# Side-chain replacements in a minibinder for an Actinomycetota metal-binding protein

The target is a metal-binding protein from Actinomycetota.

Target sequence: MASALVVNVLDLLRRPGAKKSVTVVAKADVFDFADSRINVGADVEIDIELESSVSGLVASGGAQVEWASMCRRCLRPVEGVADGEIDEVFARGMPARPVAAASEHTSLETETEPIVGDQIDFTLLVREAVLLAVPDAPLCRTDCPGLCPQCGADRASTTCSCVVETRDPRWAALDALRGQLDDTVE

Starting binder sequence: MKLSEEQKLALRFIARDMRREQLAIMAEAERYAAEYEASPEEQMAIAEDVEERKRAVREFYQRIVKRYAQ

In silico complex, binder last:
Amino acid sequence: MASALVVNVLDLLRRPGAKKSVTVVAKADVFDFADSRINVGADVEIDIELESSVSGLVASGGAQVEWASMCRRCLRPVEGVADGEIDEVFARGMPARPVAAASEHTSLETETEPIVGDQIDFTLLVREAVLLAVPDAPLCRTDCPGLCPQCGADRASTTCSCVVETRDPRWAALDALRGQLDDTVE
Amino acid sequence: MKLSEEQKLALRFIARDMRREQLAIMAEAERYAAEYEASPEEQMAIAEDVEERKRAVREFYQRIVKRYAQ
């Protein structure tokens, strides 16, 4: 693939301490985000520094893209810029046991990412960094009052006389979800 | 106080583990919402819970990094 996201690193692999800068602007559809908050025609701005060491290659930098979503309380449009952090290690004759700290309640992956054919493809790494950076539940403003659950009136601009009676079938579902997420962390 | 190359590598693995855990939280919440056939209101509540859980993961790893760097 002749993508600018595929970087030849042979010269870095030969010279410990060498550095290489990668600056790329690519359309969002290249990453297959599959996420309606990111327009397929949006520009993803990528800046990565590669540094060679005796243990491998280290990539650090960022990827930025505009996102658009809905306020979690009132459903008004909200938008921003996601700034995904890139911080990865790629293999070069790695020691059998890296000096990574491990915790009993975390699933640490101690293996580095492979280098294939003296090349690194940053597509997946950028995709993951961006998806992590887009807010999951943004607000249009910090104190958004949301919508009336009875009539749907926007409480920021409208006063309604609805009497709100709370029923919580959603409470049981959220408790079950929290239990499942906690179990899977192990 | 200067970190060794081994310490820098260890901190990078810690950060990667944090990101992998956060991605897993997002993926499992998506599967749960689909399997449960969550309503739009339930999906919004799930998204809020995902944000909270990802924050908790980040705070946990920040404490590990702080202790490790001291």
């Amino acid at each position: 693939m002749a993508s600018a996201l595929v970087v030849n690193v042979l010269d870095l692999l030969r010279r410990p301490g060498a550095k290489k800068s990668v600056t790329v602007v690519a359309k969002a559809d290249v990453f297959d985000f599959a996420d309606s908050r990111i327009n397929v025609g949006a520009d993803v701005e990528i800046d990565i520094e590669l540094e060679s060491s005796v243990s491998g290659l280290v990539a650090s930098g960022g990827a930025q893209v505009e996102w658009a979503s809905m306020c979690r309380r009132c459903l008004r449009p909200v938008e921003g810029v996601a700034d995904g952090e890139i911080d990865e290690v790629f293999a070069r004759g790695m020691p059998a046991r890296p000096v990574a700290a491990a915790s009993e309640h975390t699933s640490l992956e101690t293996e580095t990412e492979p280098i294939v054919g003296d090349q690194i493809d940053f597509t997946l790494l950028v995709r993951e960094a961006v998806l992590l950076a887009v807010p999951d539940a943004p607000l249009c403003r910090t104190d958004c009052p949301g919508l009336c659950p009875q009539c749907g009136a926007d409480r920021a601009s409208t006063t309604c006389s609805c009497v709100v009676e709370t029923r919580d079938p959603r409470w049981a579902a959220l408790d079950a979800l929290r239990g499942q997420l906690d179990d899977t962390v192990e | 106080m200067k970190l060794s190359e081994e310490q820098k590598l260890a901190l990078r693995f810690i950060a990667r583990d944090m990101r992998r855990e956060q991605l897993a939280i997002m993926a499992e919440a998506e599967r749960y919402a689909a399997e449960y056939e969550a309503s739009p209101e339930e999906q919004m509540a799930i998204a809020e819970d995902v944000e909270e859980r990802k924050r908790a993961v980040r705070e946990f790893y920040q404490r590990i990094v702080k202790r490790y760097a001291q």

Every structure and every effect on binding described here is computed, not measured.

## E42D

Is the binder replacement E42D positive, negative or null for predicted affinity?

Null, most likely. E42, on the binder's second helix, only grazes target R170, and the shorter aspartate keeps the charge but has no steady partner. There seems to be little to lose here. The parent sequence, meaning the best design so far, remains the starting one.

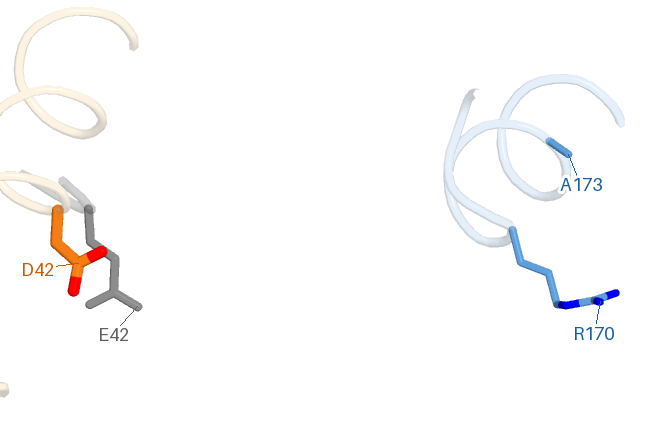
Binder E42D is shown with target R170 and A173, with the old side chain gray, the new one orange and target residues blue. The close-ups each come from a single predicted structure, whose polar contacts are dashed; the description keeps to bonds found in a majority of the models.

## F13L+Y68E

F13L+Y68E would impair recognition of the target. True?

Not true; recognition is predicted to improve. On the binder's first helix, F13 rests against target T112, whereas the smaller leucine lies against target E111 as the binder shifts. Position 68, on the second helix, has no lasting contact before or after. Leucine may fit this surface better, but neither replacement is tested alone. Both enter the parent sequence.

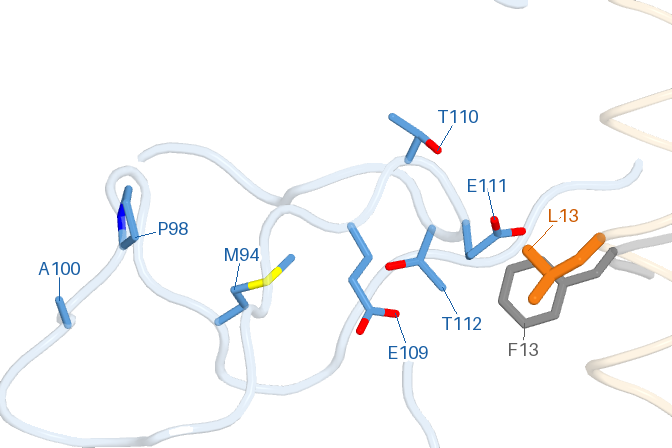
Binder F13L is shown with target residues including E111 and T112.

## R19G+E28A

Does R19G+E28A help or hurt?

It hurts predicted binding badly. In the parent sequence, first-helix R19 hydrogen-bonds to the backbone of target D87, forms a salt bridge with target E88 and packs against target L132. Binder E28 has no steady partner. The candidate cannot be placed reliably on the target. Losing arginine is the likelier cause, and glycine also tends to destabilize helices, though E28A may contribute. Neither is kept.

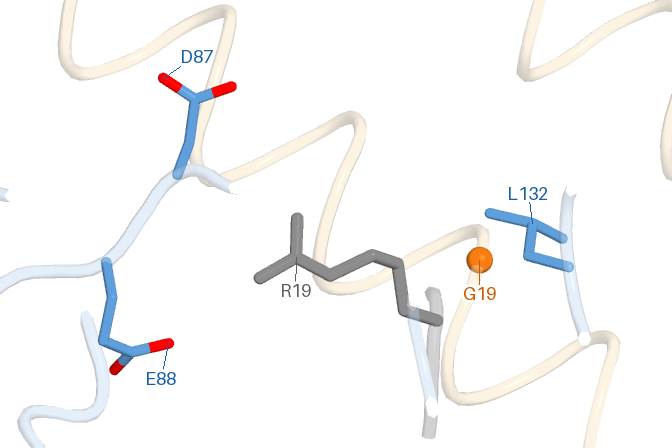
Binder R19G is shown with target D87, E88 and L132.

## R20Q

How does R20Q rate: helpful, harmful or neutral?

Helpful, by prediction. First-helix R20 forms a salt bridge with target E113, while the neutral glutamine instead hydrogen-bonds to E128 on a target helix. The binder shifts, giving up the contact of its L13 with target E111 and a salt bridge from its R16 to target E113. The shorter amide may allow a fit that outweighs these losses. R20Q joins the parent sequence.

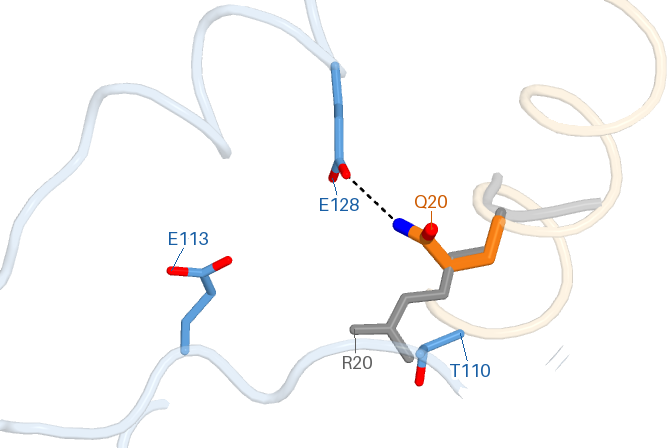
Binder R20Q is shown with target T110, E113 and E128.

## L23V

Is L23V positive, negative or null for predicted affinity?

Strongly negative, most likely. L23, on the first helix, nestles against E128 and L132 of the target helix. With valine, no dependable binding arrangement emerges. Although still hydrophobic, valine is shorter and branches next to the backbone, so it probably reaches this surface poorly and suits the binder's helix less well. L23 stays.

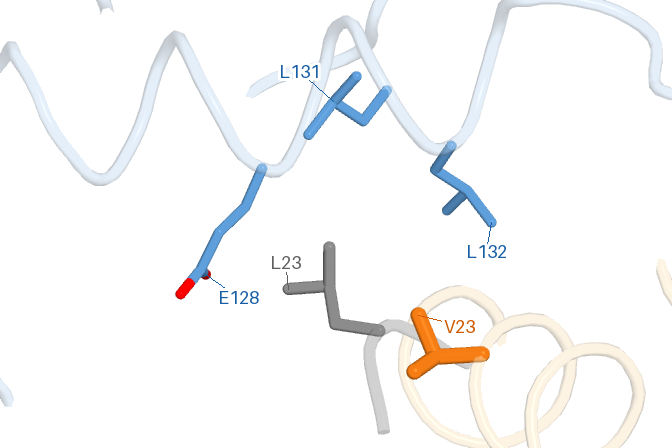
Binder L23V is shown with target E128, L131 and L132.

## E30V+K54H

E30V+K54H would impair recognition of the target. True?

True; predicted recognition is severely impaired. Second-helix K54 both leans on D136, in a target loop, and forms a salt bridge with it, while first-helix E30 only brushes target A34. The candidate's placement is uncertain. Histidine is shorter than lysine and mostly uncharged, so a lost salt bridge is a plausible cause, but E30V cannot be cleared. Both are dropped.

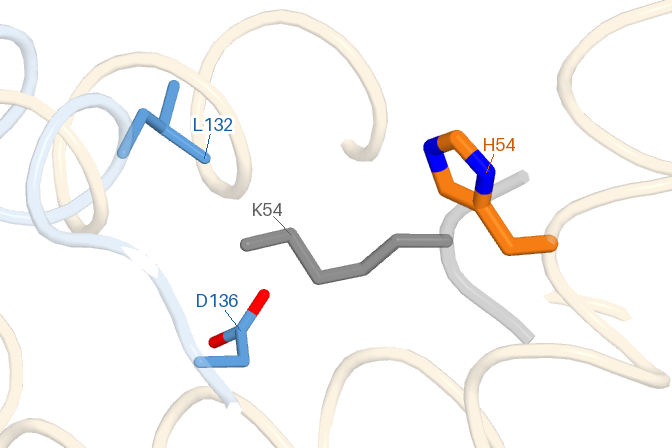
Binder K54H, laid onto the parent sequence's pose, is shown with target L132 and D136.

## R12E

Does R12E help or hurt?

It hurts modelled binding greatly. First-helix R12 lies across the target strand residues V58 and V89 and pairs its positive charge with target D87. The candidate yields no trustworthy complex. Glutamate presumably turns that attraction into repulsion and offers less side chain to cover the valines. The parent sequence keeps R12.

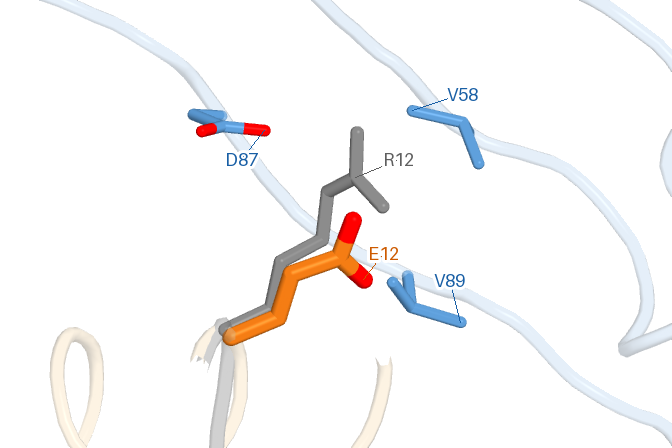
Binder R12E, superimposed on the parent sequence's pose, is shown with target V58, D87 and V89.

## V50F+E51D

How does V50F+E51D rate: helpful, harmful or neutral?

Very harmful to predicted binding. On the second helix, V50 sits against target D136 and E51 forms a salt bridge with target R72. The candidate has no well-defined position on the target. A phenyl ring may crowd the loop, and aspartate has less reach and favors helices less than glutamate, but the two effects cannot be separated. Neither replacement is carried forward.

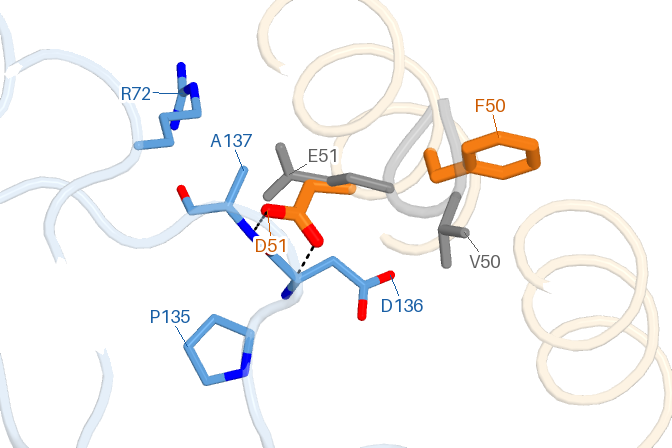
Binder V50F+E51D is shown with target R72, P135, D136 and A137.

## R12Y+A47L

Is R12Y+A47L positive, negative or null for predicted affinity?

Sharply negative, most likely. Binder R12 covers target V58 and V89 and bridges to target D87, while second-helix A47 just reaches target D136 and A137. No reliable complex results. Tyrosine offers packing surface but no positive charge, so the result fits the need for arginine suggested by R12E. Added bulk at position 47 could also matter. The parent sequence is unchanged.

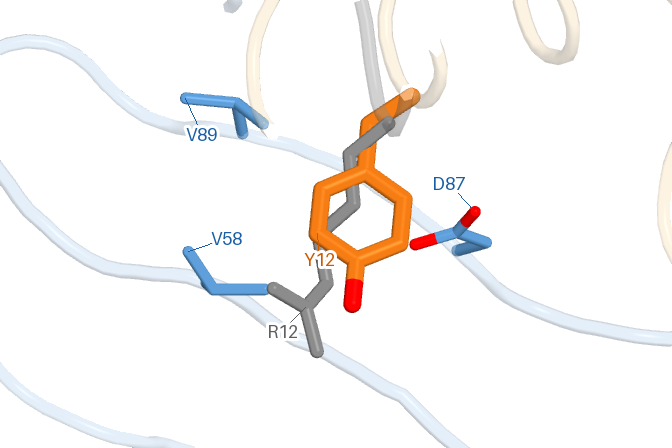
Binder R12Y is shown with target V58, D87 and V89.

## A38L+A47K

A38L+A47K would impair recognition of the target. True?

True; recognition is expected to weaken. Position 38, in the loop between the binder's helices, has no steady contact either way. Lysine at 47, like alanine, merely skims target D136 and A137, forming no salt bridge. The binder shifts and its R12 gains packing against target D87, so the contacts do not explain the decline. Both replacements are set aside.

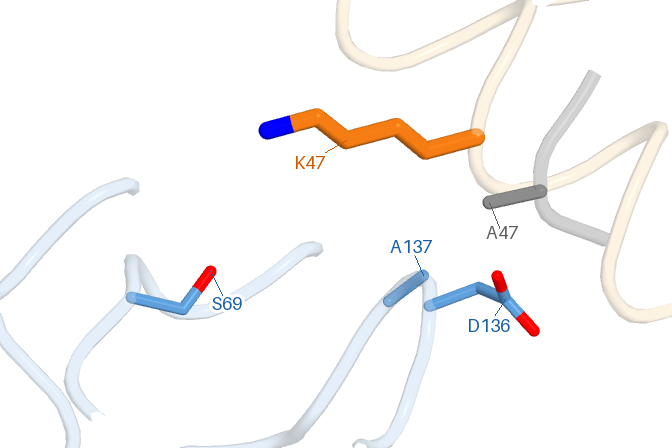
Binder A47K is shown with target S69, D136 and A137.

## E51A

Does E51A help or hurt?

It helps predicted binding. The salt bridge between second-helix E51 and target R72 disappears, and alanine makes only a glancing contact with target D136. The binder resettles, with its R12 now also packing against target D87. That contact appeared with A38L+A47K too, so it is unlikely to explain the gain alone. A small, helix-favoring residue may simply sit more comfortably by these target loops. E51A enters the parent sequence.

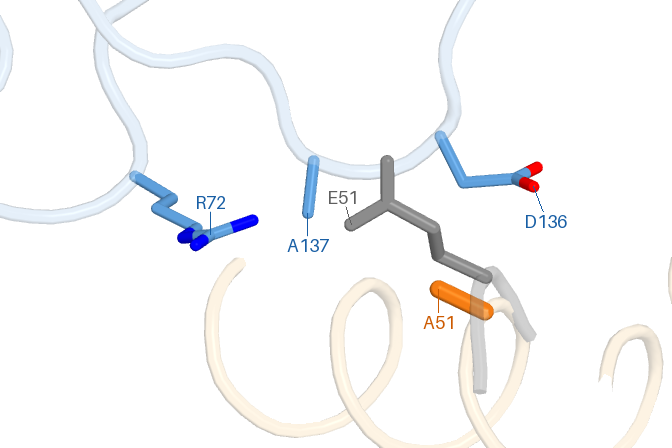
Binder E51A is shown with target R72, D136 and A137.

## E28Q+E30W

How does E28Q+E30W rate: helpful, harmful or neutral?

Harmful to computed binding, by a wide margin. In the current parent sequence, first-helix E28 rests on target L181 and E30 grazes target A34. Neither new side chain holds a contact, and the shifted binder brings its D17 close to target E111. Lost packing and repulsion between these two acids may both contribute, though neither replacement can be singled out. The candidate is discarded.

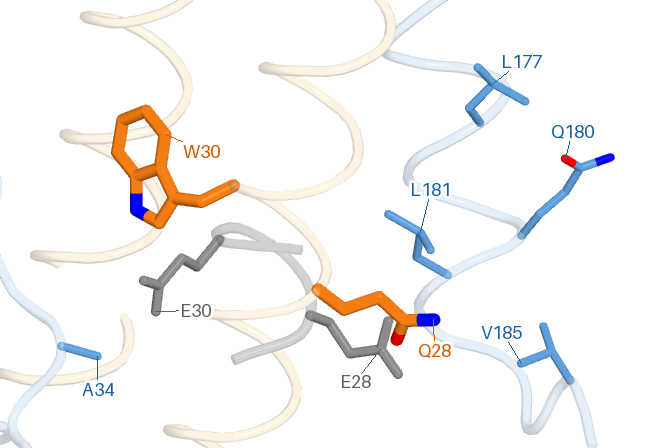
Binder E28Q+E30W is shown with target residues including A34 and L181.

## D17N+I25L

Is D17N+I25L positive, negative or null for predicted affinity?

Most likely very negative. On the first helix, D17 has only a faint contact with target S107, and I25 has no steady one. One replacement removes a charge and the other moves a branch point, yet the candidate cannot be positioned with confidence. These sparse contacts do not account for so large a loss. D17 and I25 stay.

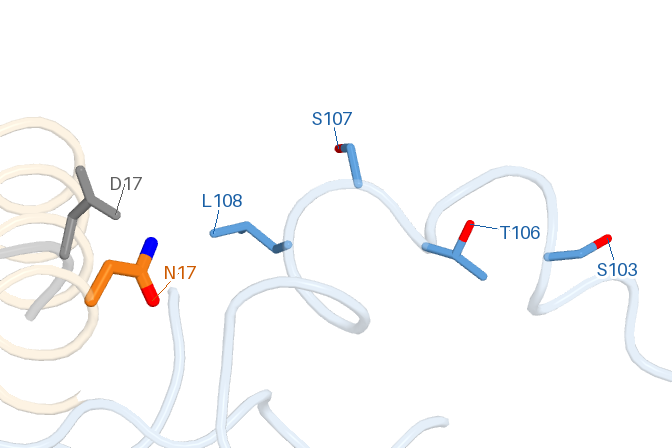
Binder D17N is shown with target S103, T106, S107 and L108.

## L11I+Q43R

L11I+Q43R would impair recognition of the target. True?

Not true; modelled recognition improves. Neither position 11 on the first helix nor position 43 on the second holds a steady target contact, before or after, so the contacts offer no explanation. Extra positive charge might suit the target's acidic surface from a distance, but that is conjecture, and neither replacement is isolated. Both pass into the parent sequence.

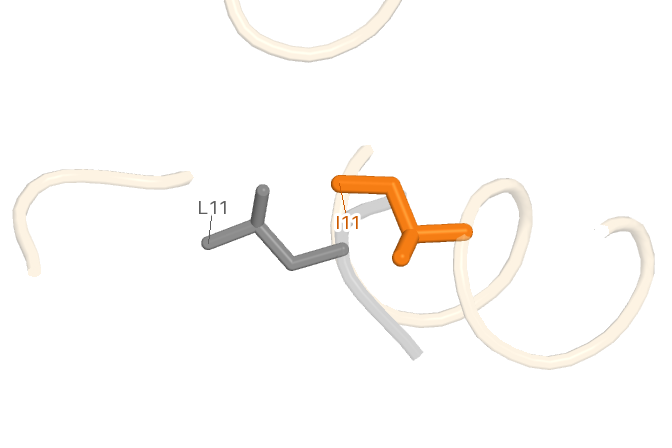
Binder L11I is shown with no target residue close enough to be drawn.

## A47K

Does A47K on its own help or hurt?

It hurts predicted binding severely. Second-helix A47 lightly touches target D136 and A137, and with lysine no credible placement is found. All candidates that enlarge this residue fare worse, suggesting that a long side chain is unwelcome even with an acid nearby. The loss exceeds that of A38L+A47K, but the parent sequences differ, so this does not show that A38L is protective. A47 is retained.

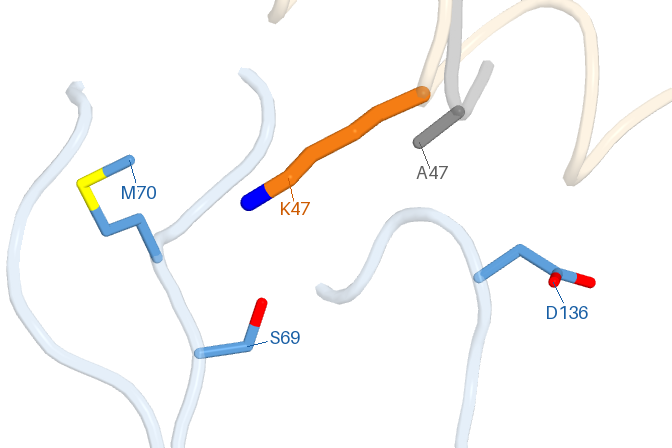
Binder A47K, laid onto the parent sequence's pose, is shown with target S69, M70 and D136.

## R19N

How does R19N rate: helpful, harmful or neutral?

Very harmful, by prediction. Binder R19 engages target E88, L132 and the backbone of D87, and with asparagine the complex becomes uncertain. Asparagine can donate hydrogen bonds, but it is uncharged and probably too short to span these partners. This single replacement supports what R19G+E28A suggests about the importance of this arginine, which is kept.

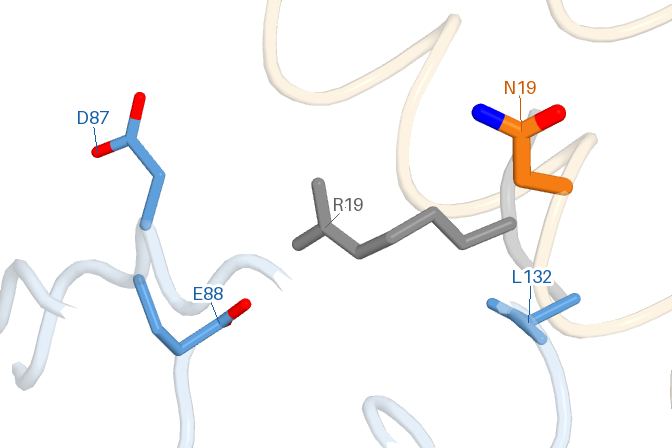
Binder R19N, superimposed on the parent sequence's pose, is shown with target D87, E88 and L132.

## F13L+Y68E+R20Q+E51A+L11I+Q43R

The best design overall carries these six replacements. It is predicted to bind far better than the starting design, and its interface is modelled with confidence.

Final binder sequence: MKLSEEQKLAIRLIARDMRQEQLAIMAEAERYAAEYEASPEERMAIAEDVAERKRAVREFYQRIVKREAQ

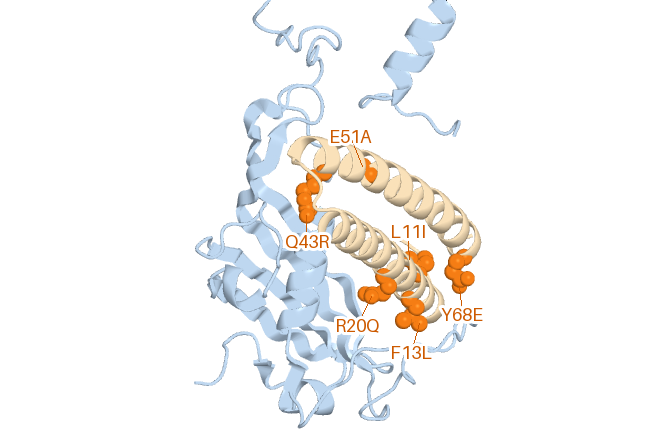
The final complex is shown with the target pale blue, the binder pale orange and side chains that differ from the start as orange spheres.

On the binder's first helix, the predictions favor long, positive side chains facing the target's acidic strand: R12 for target D87, and R16 and R19 for target E88. Packing accompanies these charges, with binder L9 on target V89, binder R12 on target V58 and V89, and binder R19 on target L132. Against the target helix, they favor a neutral glutamine at 20 to hydrogen-bond with E128, leucine at 23 to cover E128 and L132, and methionine at 26 beside L131.

On the second helix, the favored design meets the target's loops. Binder M44 packs against target R72 and L75, binder E48 against R72, and the compact V50 and positive K54 against target D136. Alanine is preferred at binder positions 47 and 51. The roles of L9, R16, M26, M44 and E48 rest on modelled contacts alone, and V50 and K54 are changed only alongside other residues.

The predictions argue against reversing the charge at binder position 12, shortening the side chains at 19 or 23, and enlarging the one at 47. More tentatively, they disfavor bulk at 50, loss of charge at 54 and bringing a binder acid near target E111. They do not reward every salt bridge: those from positions 12 and 19 appear worth protecting, while those from 20 and 51 are better traded for glutamine and alanine.